# Fitting a minibinder to an archaeal tetratricopeptide repeat protein

How can a small binder cover a helical surface where greasy side chains lie among acids and bases? It has to bury the hydrophobic groups while leaving the charged ones with water or a suitable partner. That is the problem posed by this archaeal tetratricopeptide repeat protein, possibly shown here as a single domain.

Target sequence: MAEECAQSEAVNMDEATIKSQRRVLMMAQTTNNESNEMTALADLAHLLLKKNELEEAKLLLDQSLELARGMKDDIGLIVAHWGLADAAHLEKDEDEEVLHLSQVAAMHMMMGEPIPKDIKERLKEITG

Starting binder, 63 residues: ETFVAFFRRLRENRKKNPKPPSPEELAEIRAFAEERVGPDADPFVAMAYFIMLEELAERLEAQ

Co-folded model of the target and the binder:
């Protein structure tokens, strides 16, 4: 009983959060704020990945990635590729996962930052 | 050959013969990456180098 109520409330909160994030994205698009749009696309996609809505999540991440490229936003590139790697993982598409994880790792190397441990471990697990 | 299979082969080569990659192997890596991702191959070439160097370091530390 209590677990069913908590599960139902968690699902409702997830849907409300997604609805709210869709409005955030719409506002960024309406005001032509590319930085806010890039962030909102990635944030919404992350929520959709949790719901296993992979097709829409990937579409939003692709759009976020294109904005990050246009703005040359290194953090935005990392976030978008990381999300696309997560989407590929959920689809069990190891080749796509490796491609996006490689982008994340390379971006960190170019910034003079260590590759995150999670990224290294995922790459090692996939590549043996 | 997939990227996963290619990267696994690079690791296996280091496990069997822990040496830095030859110029020929480096050229193979770039050609493979360019064939799959086109002119924007640099991140994947860099990752291939990292994977090989990581494996080499692990072999040396295991001694």

The binder engages mainly through helices 1 and 3. All structures and binding effects here are computed predictions, not experimental measurements. Each mutant is made from the running best and compared with it.

## 1. V37Q/M47A

Does V37Q/M47A, in helices 2 and 3, push predicted affinity up or down?

Result: Up, by a lot. Binder Met47 lies against target Ser102, Ala105 and Leu123, whereas alanine touches only Ser102. Binder Gln37 grazes target Leu99, as valine did, and also Gln103. Relief of crowding at 47 is plausible, but neither substitution is tested alone. Both enter the running best.

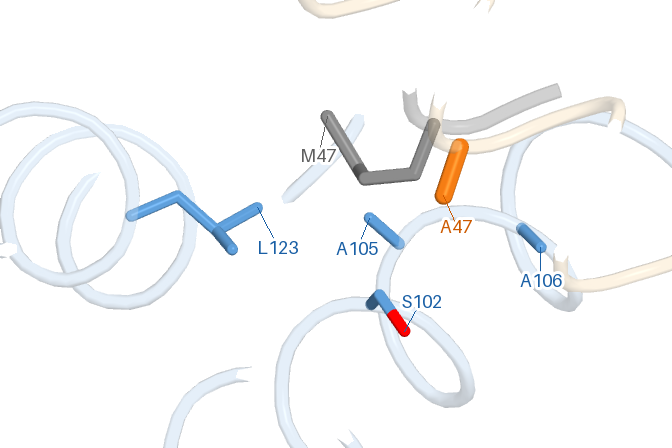
M47A beside target Ser102, Ala105, Ala106 and Leu123, with the old side chain gray, the new one orange and target residues blue. Here and below, any dashes link polar atoms that lie close in one sampled model; the description keeps to bonds found in a majority of the models.

## 2. A47W/E55K

True or false: A47W/E55K, in helix 3, would boost predicted affinity.

Result: False; it falls steeply, and no reliable binding pose emerges. Tryptophan adds bulk where alanine meets target Ser102, while lysine reverses the charge that paired with target Lys124. Either could be responsible.

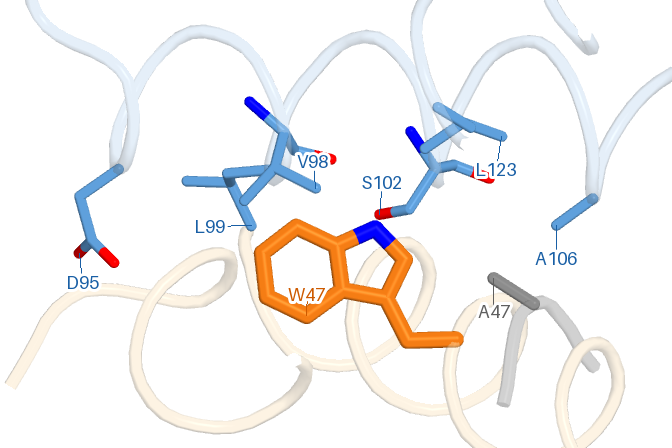
A47W laid onto the earlier pose, near target Asp95, Val98, Leu99, Ser102, Ala106 and Leu123.

## 3. F7M

How does F7M, in helix 1, affect the modelled bound state?

Result: It is strongly destabilised, leaving the binder's placement uncertain. Binder Phe7 rests on target Val98, Ser102 and Thr127. Methionine is also hydrophobic, so the ring's flat, rigid shape probably matters.

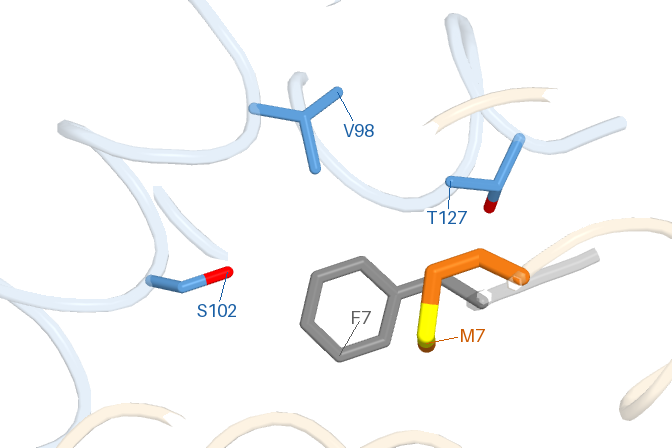
F7M with target Val98, Ser102 and Thr127.

## 4. F50W

Which way does F50W, in helix 3, move predicted affinity?

Result: Down. Tryptophan keeps phenylalanine's contacts with target Met109, Ile115 and Lys120 and adds Leu123, while binder Gln37 gains a hydrogen bond to target Gln103. These gains do not explain the decline; perhaps the larger ring fits less comfortably.

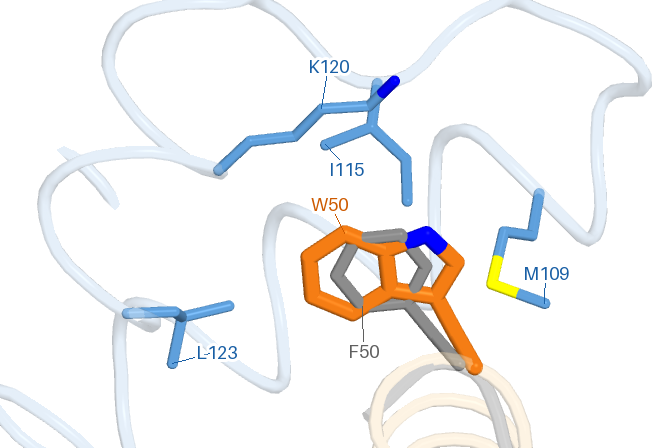
F50W with target Met109, Ile115, Lys120 and Leu123.

## 5. A46V/E55Q

True or false: A46V/E55Q, in helix 3, would raise computed affinity.

Result: False; it drops sharply, with no dependable pose. Valine puts a branched side chain, less suited to helices, where alanine touches target Ala106. Glutamine removes the charge behind a salt bridge to target Lys124. The two effects cannot be separated.

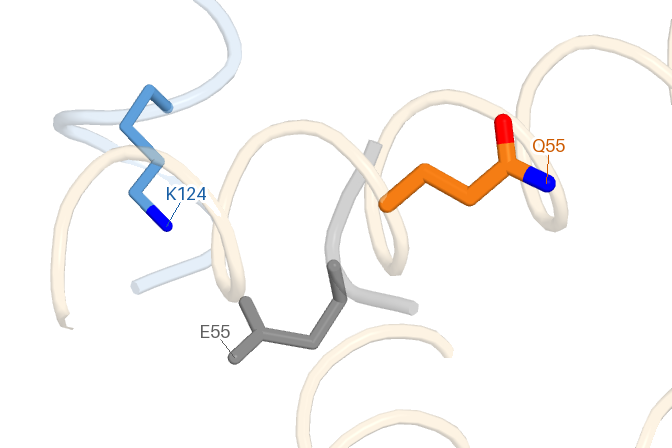
E55Q laid onto the earlier pose, beside target Lys124.

## 6. Q37W

How would you characterise the impact of Q37W, in helix 2, on the predicted complex?

Result: It is greatly destabilised, and the binding geometry becomes unclear. Binder Gln37 only brushes target Leu99 and Gln103, so it has little contact to lose. The bulky replacement may be hard to accommodate.

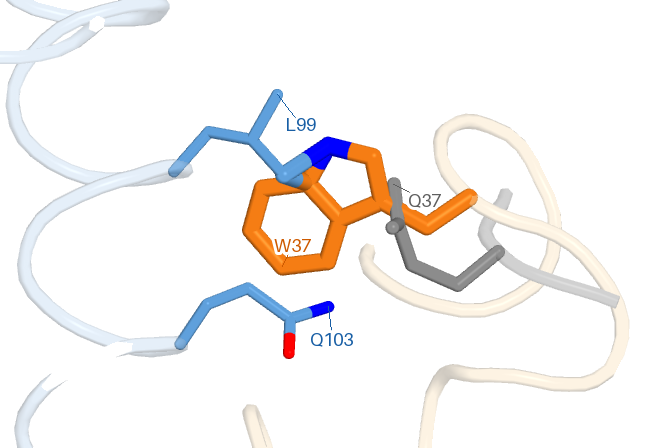
Q37W with target Leu99 and Gln103.

## 7. E55D

Would you expect E55D, in helix 3, to send modelled affinity up or down?

Result: Far down, with no trustworthy pose. Aspartate keeps the charge of binder Glu55 but is one carbon shorter. It may fail to reach target Lys124, and it is also a poorer helix former.

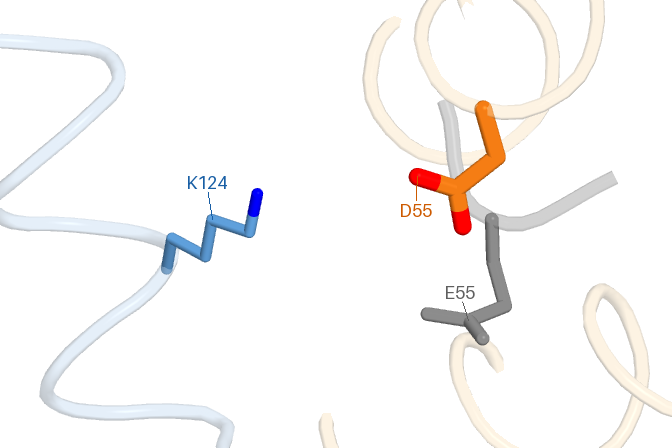
E55D beside target Lys124.

## 8. P43S

True or false: P43S, in helix 3, would increase predicted affinity.

Result: True, and substantially. Binder Pro43 leans on target Met110, whereas serine hydrogen-bonds to target Gln103. Its small hydroxyl group seems well matched to that amide, and removing proline may also ease the backbone. Ser43 joins Gln37 and Ala47 in the running best.

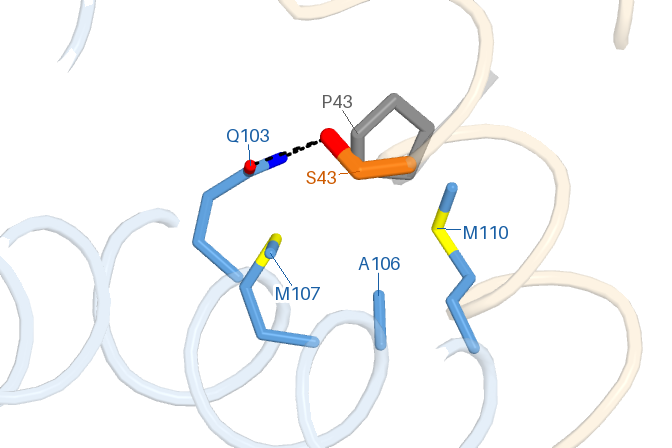
P43S with target Gln103, Ala106, Met107 and Met110.

## 9. D40M/F50V

What does D40M/F50V, in helix 3, do to the computed bound state?

Result: It destabilises it severely. Binder Met40 still touches target Gln103 and adds His81, but forfeits aspartate's salt bridge to Arg69. Binder Val50 keeps target Met109 and Ile115 but loses Lys120. Binder Glu54 now pairs with that lysine, while Glu55 loses its bridge to target Lys124. Any of these losses may contribute.

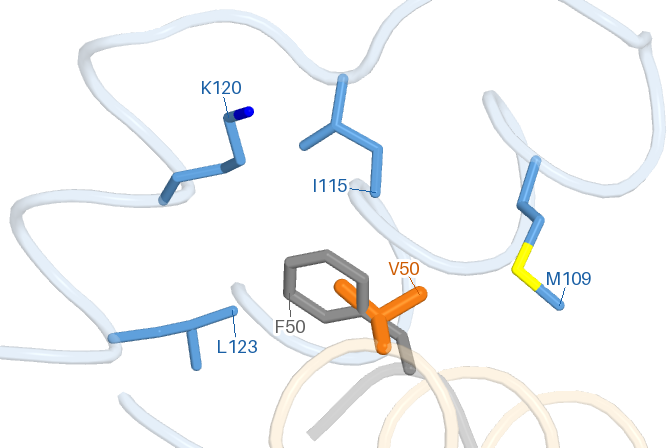
F50V with target Met109, Ile115, Lys120 and Leu123.

## 10. V4Y/D40N

Does predicted affinity rise or fall with V4Y/D40N, in helices 1 and 3?

Result: It falls a long way, and the binder cannot be placed with confidence. Binder Val4 nestles among target Glu94, Asp95, Val98 and Ile126, where tyrosine may be too large. Asparagine at 40 cannot keep the salt bridge to target Arg69. Neither change is isolated.

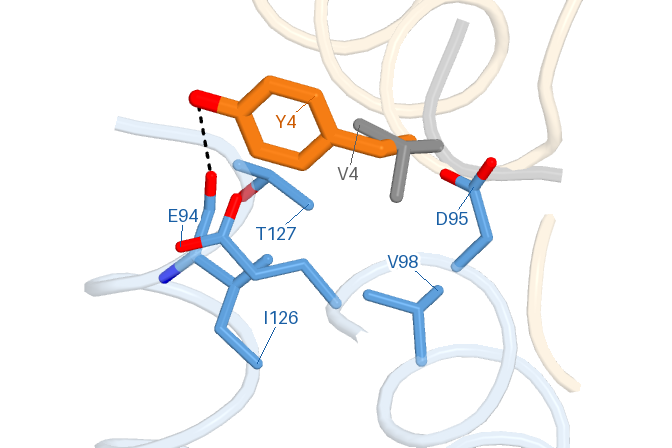
V4Y with target Glu94, Asp95, Val98, Ile126 and Thr127.

## 11. K15F/F44Q

True or false: K15F/F44Q, in helices 1 and 3, would tighten predicted binding.

Result: False; it weakens greatly, with no clear pose. Binder Lys15 only skims target Gly128, while Phe44 covers target Leu99. Losing that hydrophobic cover is a plausible cause, though the new ring at 15 could also hurt.

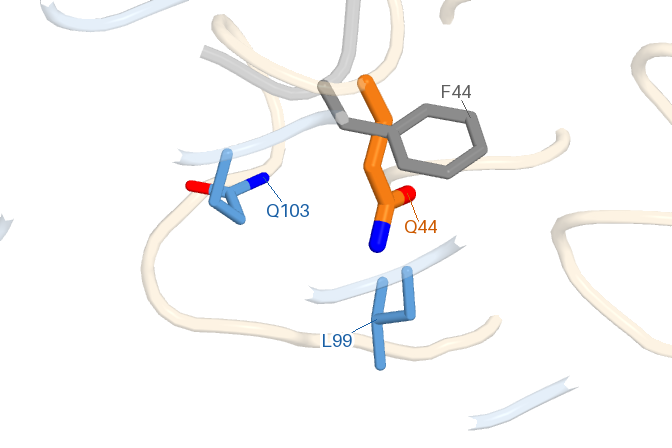
F44Q laid onto the earlier pose, near target Leu99 and Gln103.

## 12. E54L

How does the modelled complex respond to E54L, in helix 3?

Result: It is destabilised. Binder Glu54 hardly touches target Lys120; leucine instead lies against target Lys124, and binder Glu55 loses its salt bridge to that lysine. Binder Phe50 adds contacts with target Ala105 and Leu123, and binder Arg11 trades contact with target Gly128 for a hydrogen bond to the Lys124 backbone. The lost charge pair may outweigh these gains.

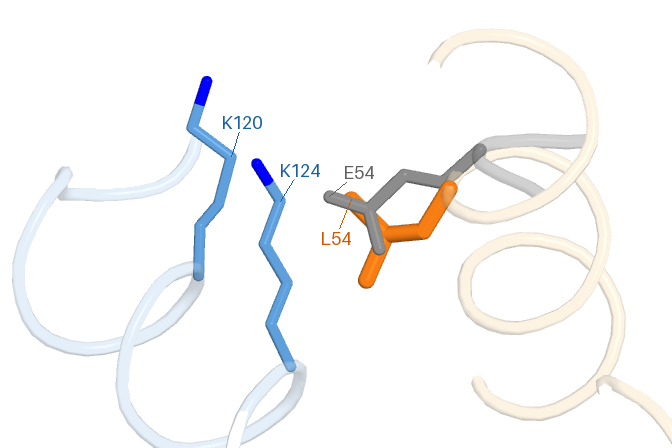
E54L with target Lys120 and Lys124.

## 13. F3A/F7Y

Is predicted affinity higher or lower with F3A/F7Y, in helix 1?

Result: Much lower. Binder Ala3 keeps the backbone hydrogen bond to target Asp95 and touches Leu99, but no longer packs against Asp95. Binder Tyr7 stays on target Val98 and Thr127 and now hydrogen-bonds to Ser102. Lost packing or the cost of burying a hydroxyl could be to blame.

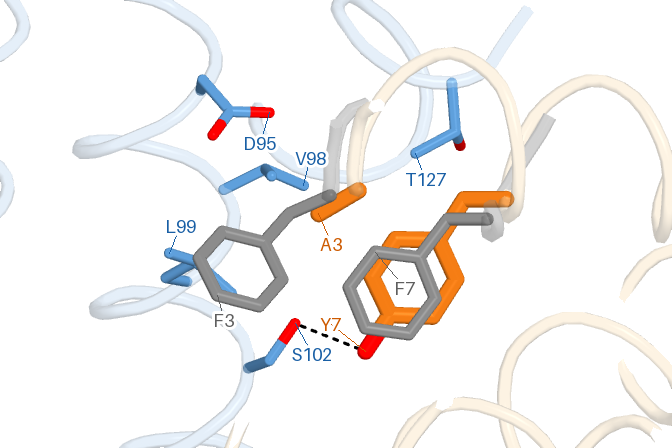
F7Y and F3A with target Asp95, Val98, Leu99, Ser102 and Thr127.

## 14. F3Y/A47Y

True or false: F3Y/A47Y, in helices 1 and 3, would improve computed affinity.

Result: False; it goes down. Binder Tyr3 keeps phenylalanine's contacts, and Tyr47 reaches past target Ser102 to Ala105 and Leu123, as methionine once did. Elsewhere, binder Glu54 pairs with target Lys120, but Val4, Arg11 and Phe50 of the binder each lose some packing. Bulk at 47 may shift the fit, although it is not tested alone.

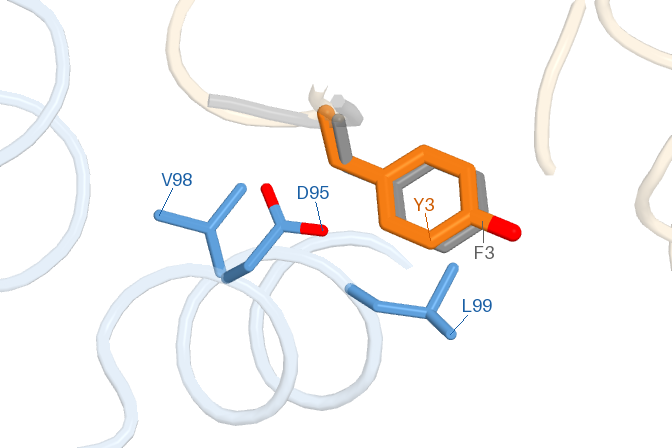
F3Y with target Asp95, Val98 and Leu99.

## 15. F3H

What is the impact of F3H, in helix 1, on the predicted bound state?

Result: It is essentially unaltered. Histidine preserves the backbone hydrogen bond to target Asp95 and the packing against Asp95 and Leu99, and adds another hydrogen bond to Asp95. Competition from water may cancel that bond's benefit. The running best keeps Phe3.

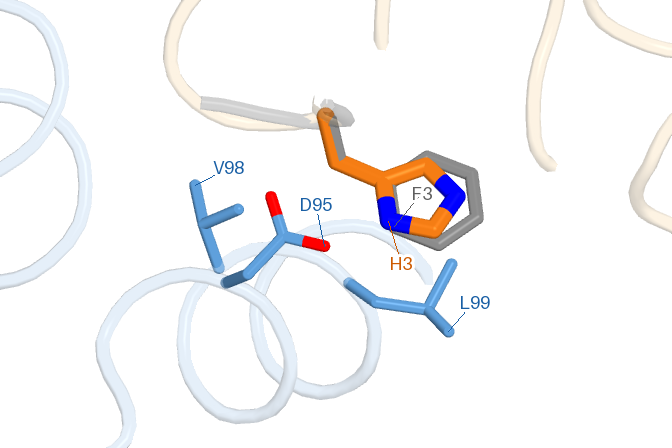
F3H with target Asp95, Val98 and Leu99.

## 16. Q37W

With Ser43 now in the binder, does Q37W move predicted affinity up or down?

Result: Sharply down again. Tryptophan presses against target Leu99, which glutamine only grazes, but binder Phe44 loses its contact with that leucine and Glu55 its bridge to target Lys124. The large ring appears to displace more useful interactions.

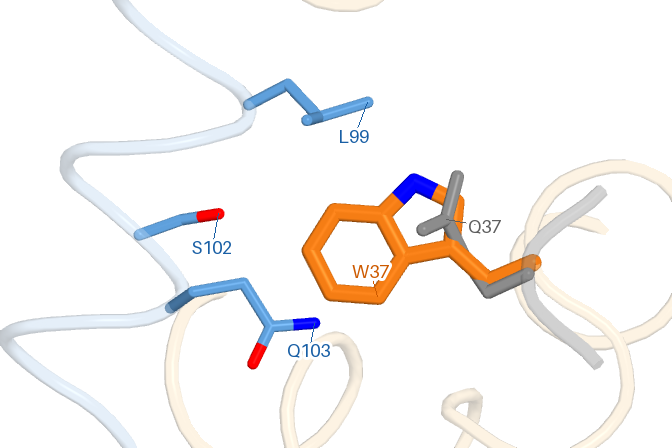
Q37W with target Leu99, Ser102 and Gln103.

## 17. A47Q/I51N

True or false: A47Q/I51N, in helix 3, would strengthen modelled binding.

Result: False; it weakens drastically, and the pose is unresolved. Binder Ala47 sits against target Ser102, while Ile51 scarcely meets target Thr127. Two polar amides may be costly to bury here, or may unsettle the binder's own fold.

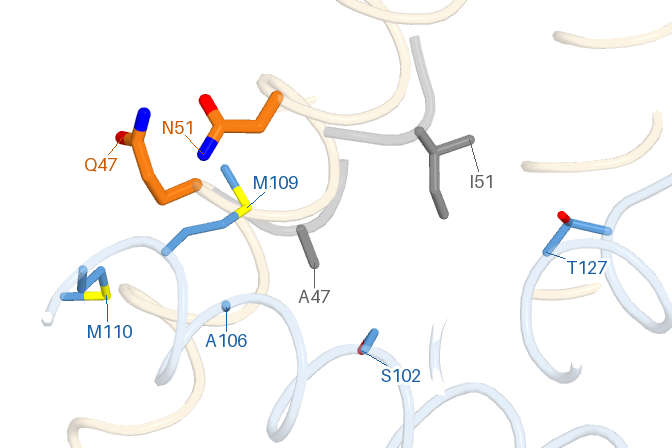
A47Q and I51N laid onto the earlier pose, near target Ser102, Ala106, Met109, Met110 and Thr127.

## 18. A46L/E58Q

How would you describe the effect of A46L/E58Q, in helix 3, on the computed complex?

Result: Its stability is about the same. Binder Leu46 turns alanine's faint contacts with target Ala106 and Met109 into full packing and adds Met110. Binder Gln58 replaces a salt bridge to target Lys124 with a hydrogen bond. The changes may offset each other or both be neutral, and neither is kept.

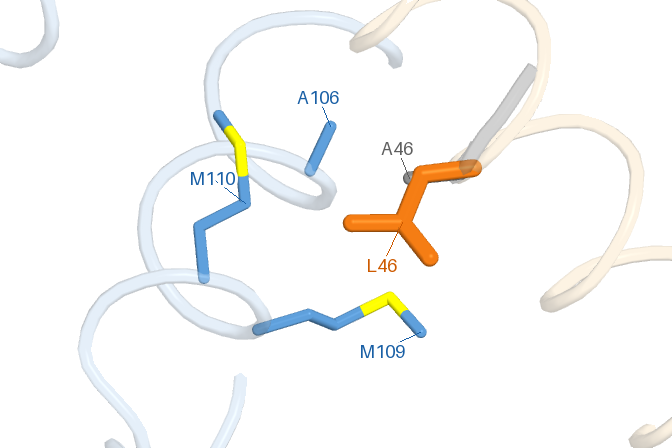
A46L with target Ala106, Met109 and Met110.

## What does this target want from a binder?

The best design overall is V37Q/P43S/M47A, predicted to bind far better than the starting binder and with a confidently modelled interface.

Final binder: ETFVAFFRRLRENRKKNPKPPSPEELAEIRAFAEERQGPDADSFVAAAYFIMLEELAERLEAQ

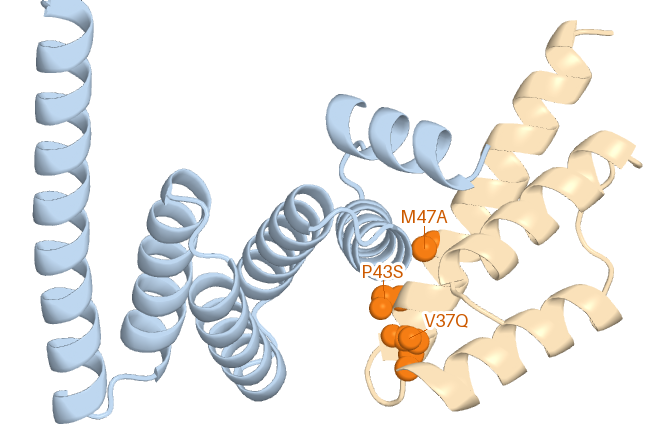
The final complex, with the target pale blue, the binder pale orange and side chains that differ from the start as orange spheres.

In helix 1, the predictions favor phenylalanine at binder position 7, over target Val98 and Thr127, and either phenylalanine or histidine at 3. Binder Val4 provides compact packing, and the backbones of both 3 and 4 hydrogen-bond to target Asp95. Binder Arg8 pairs with target Glu94 and Arg11 bonds to Thr127, though neither arginine is varied.

In helix 3, they favor serine at 43 for target Gln103, phenylalanine at 50 for the Met109 and Ile115 patch, and a full-length glutamate at 55 for Lys124, with Glu54 kept beside it. Paired substitutions lend weaker support to a small side chain at 47, a hydrophobic ring at 44 over target Leu99, and an acid at 40 facing target Arg69. Positions 46 and 58 look more tolerant.

The predictions argue against tryptophan at binder positions 37 and 50, methionine at 7, and changes that break the bridge between binder Glu55 and target Lys124. Added contacts repeatedly fail to raise predicted affinity, so matching side-chain size and preserving charge pairs seem to matter more than covering extra surface.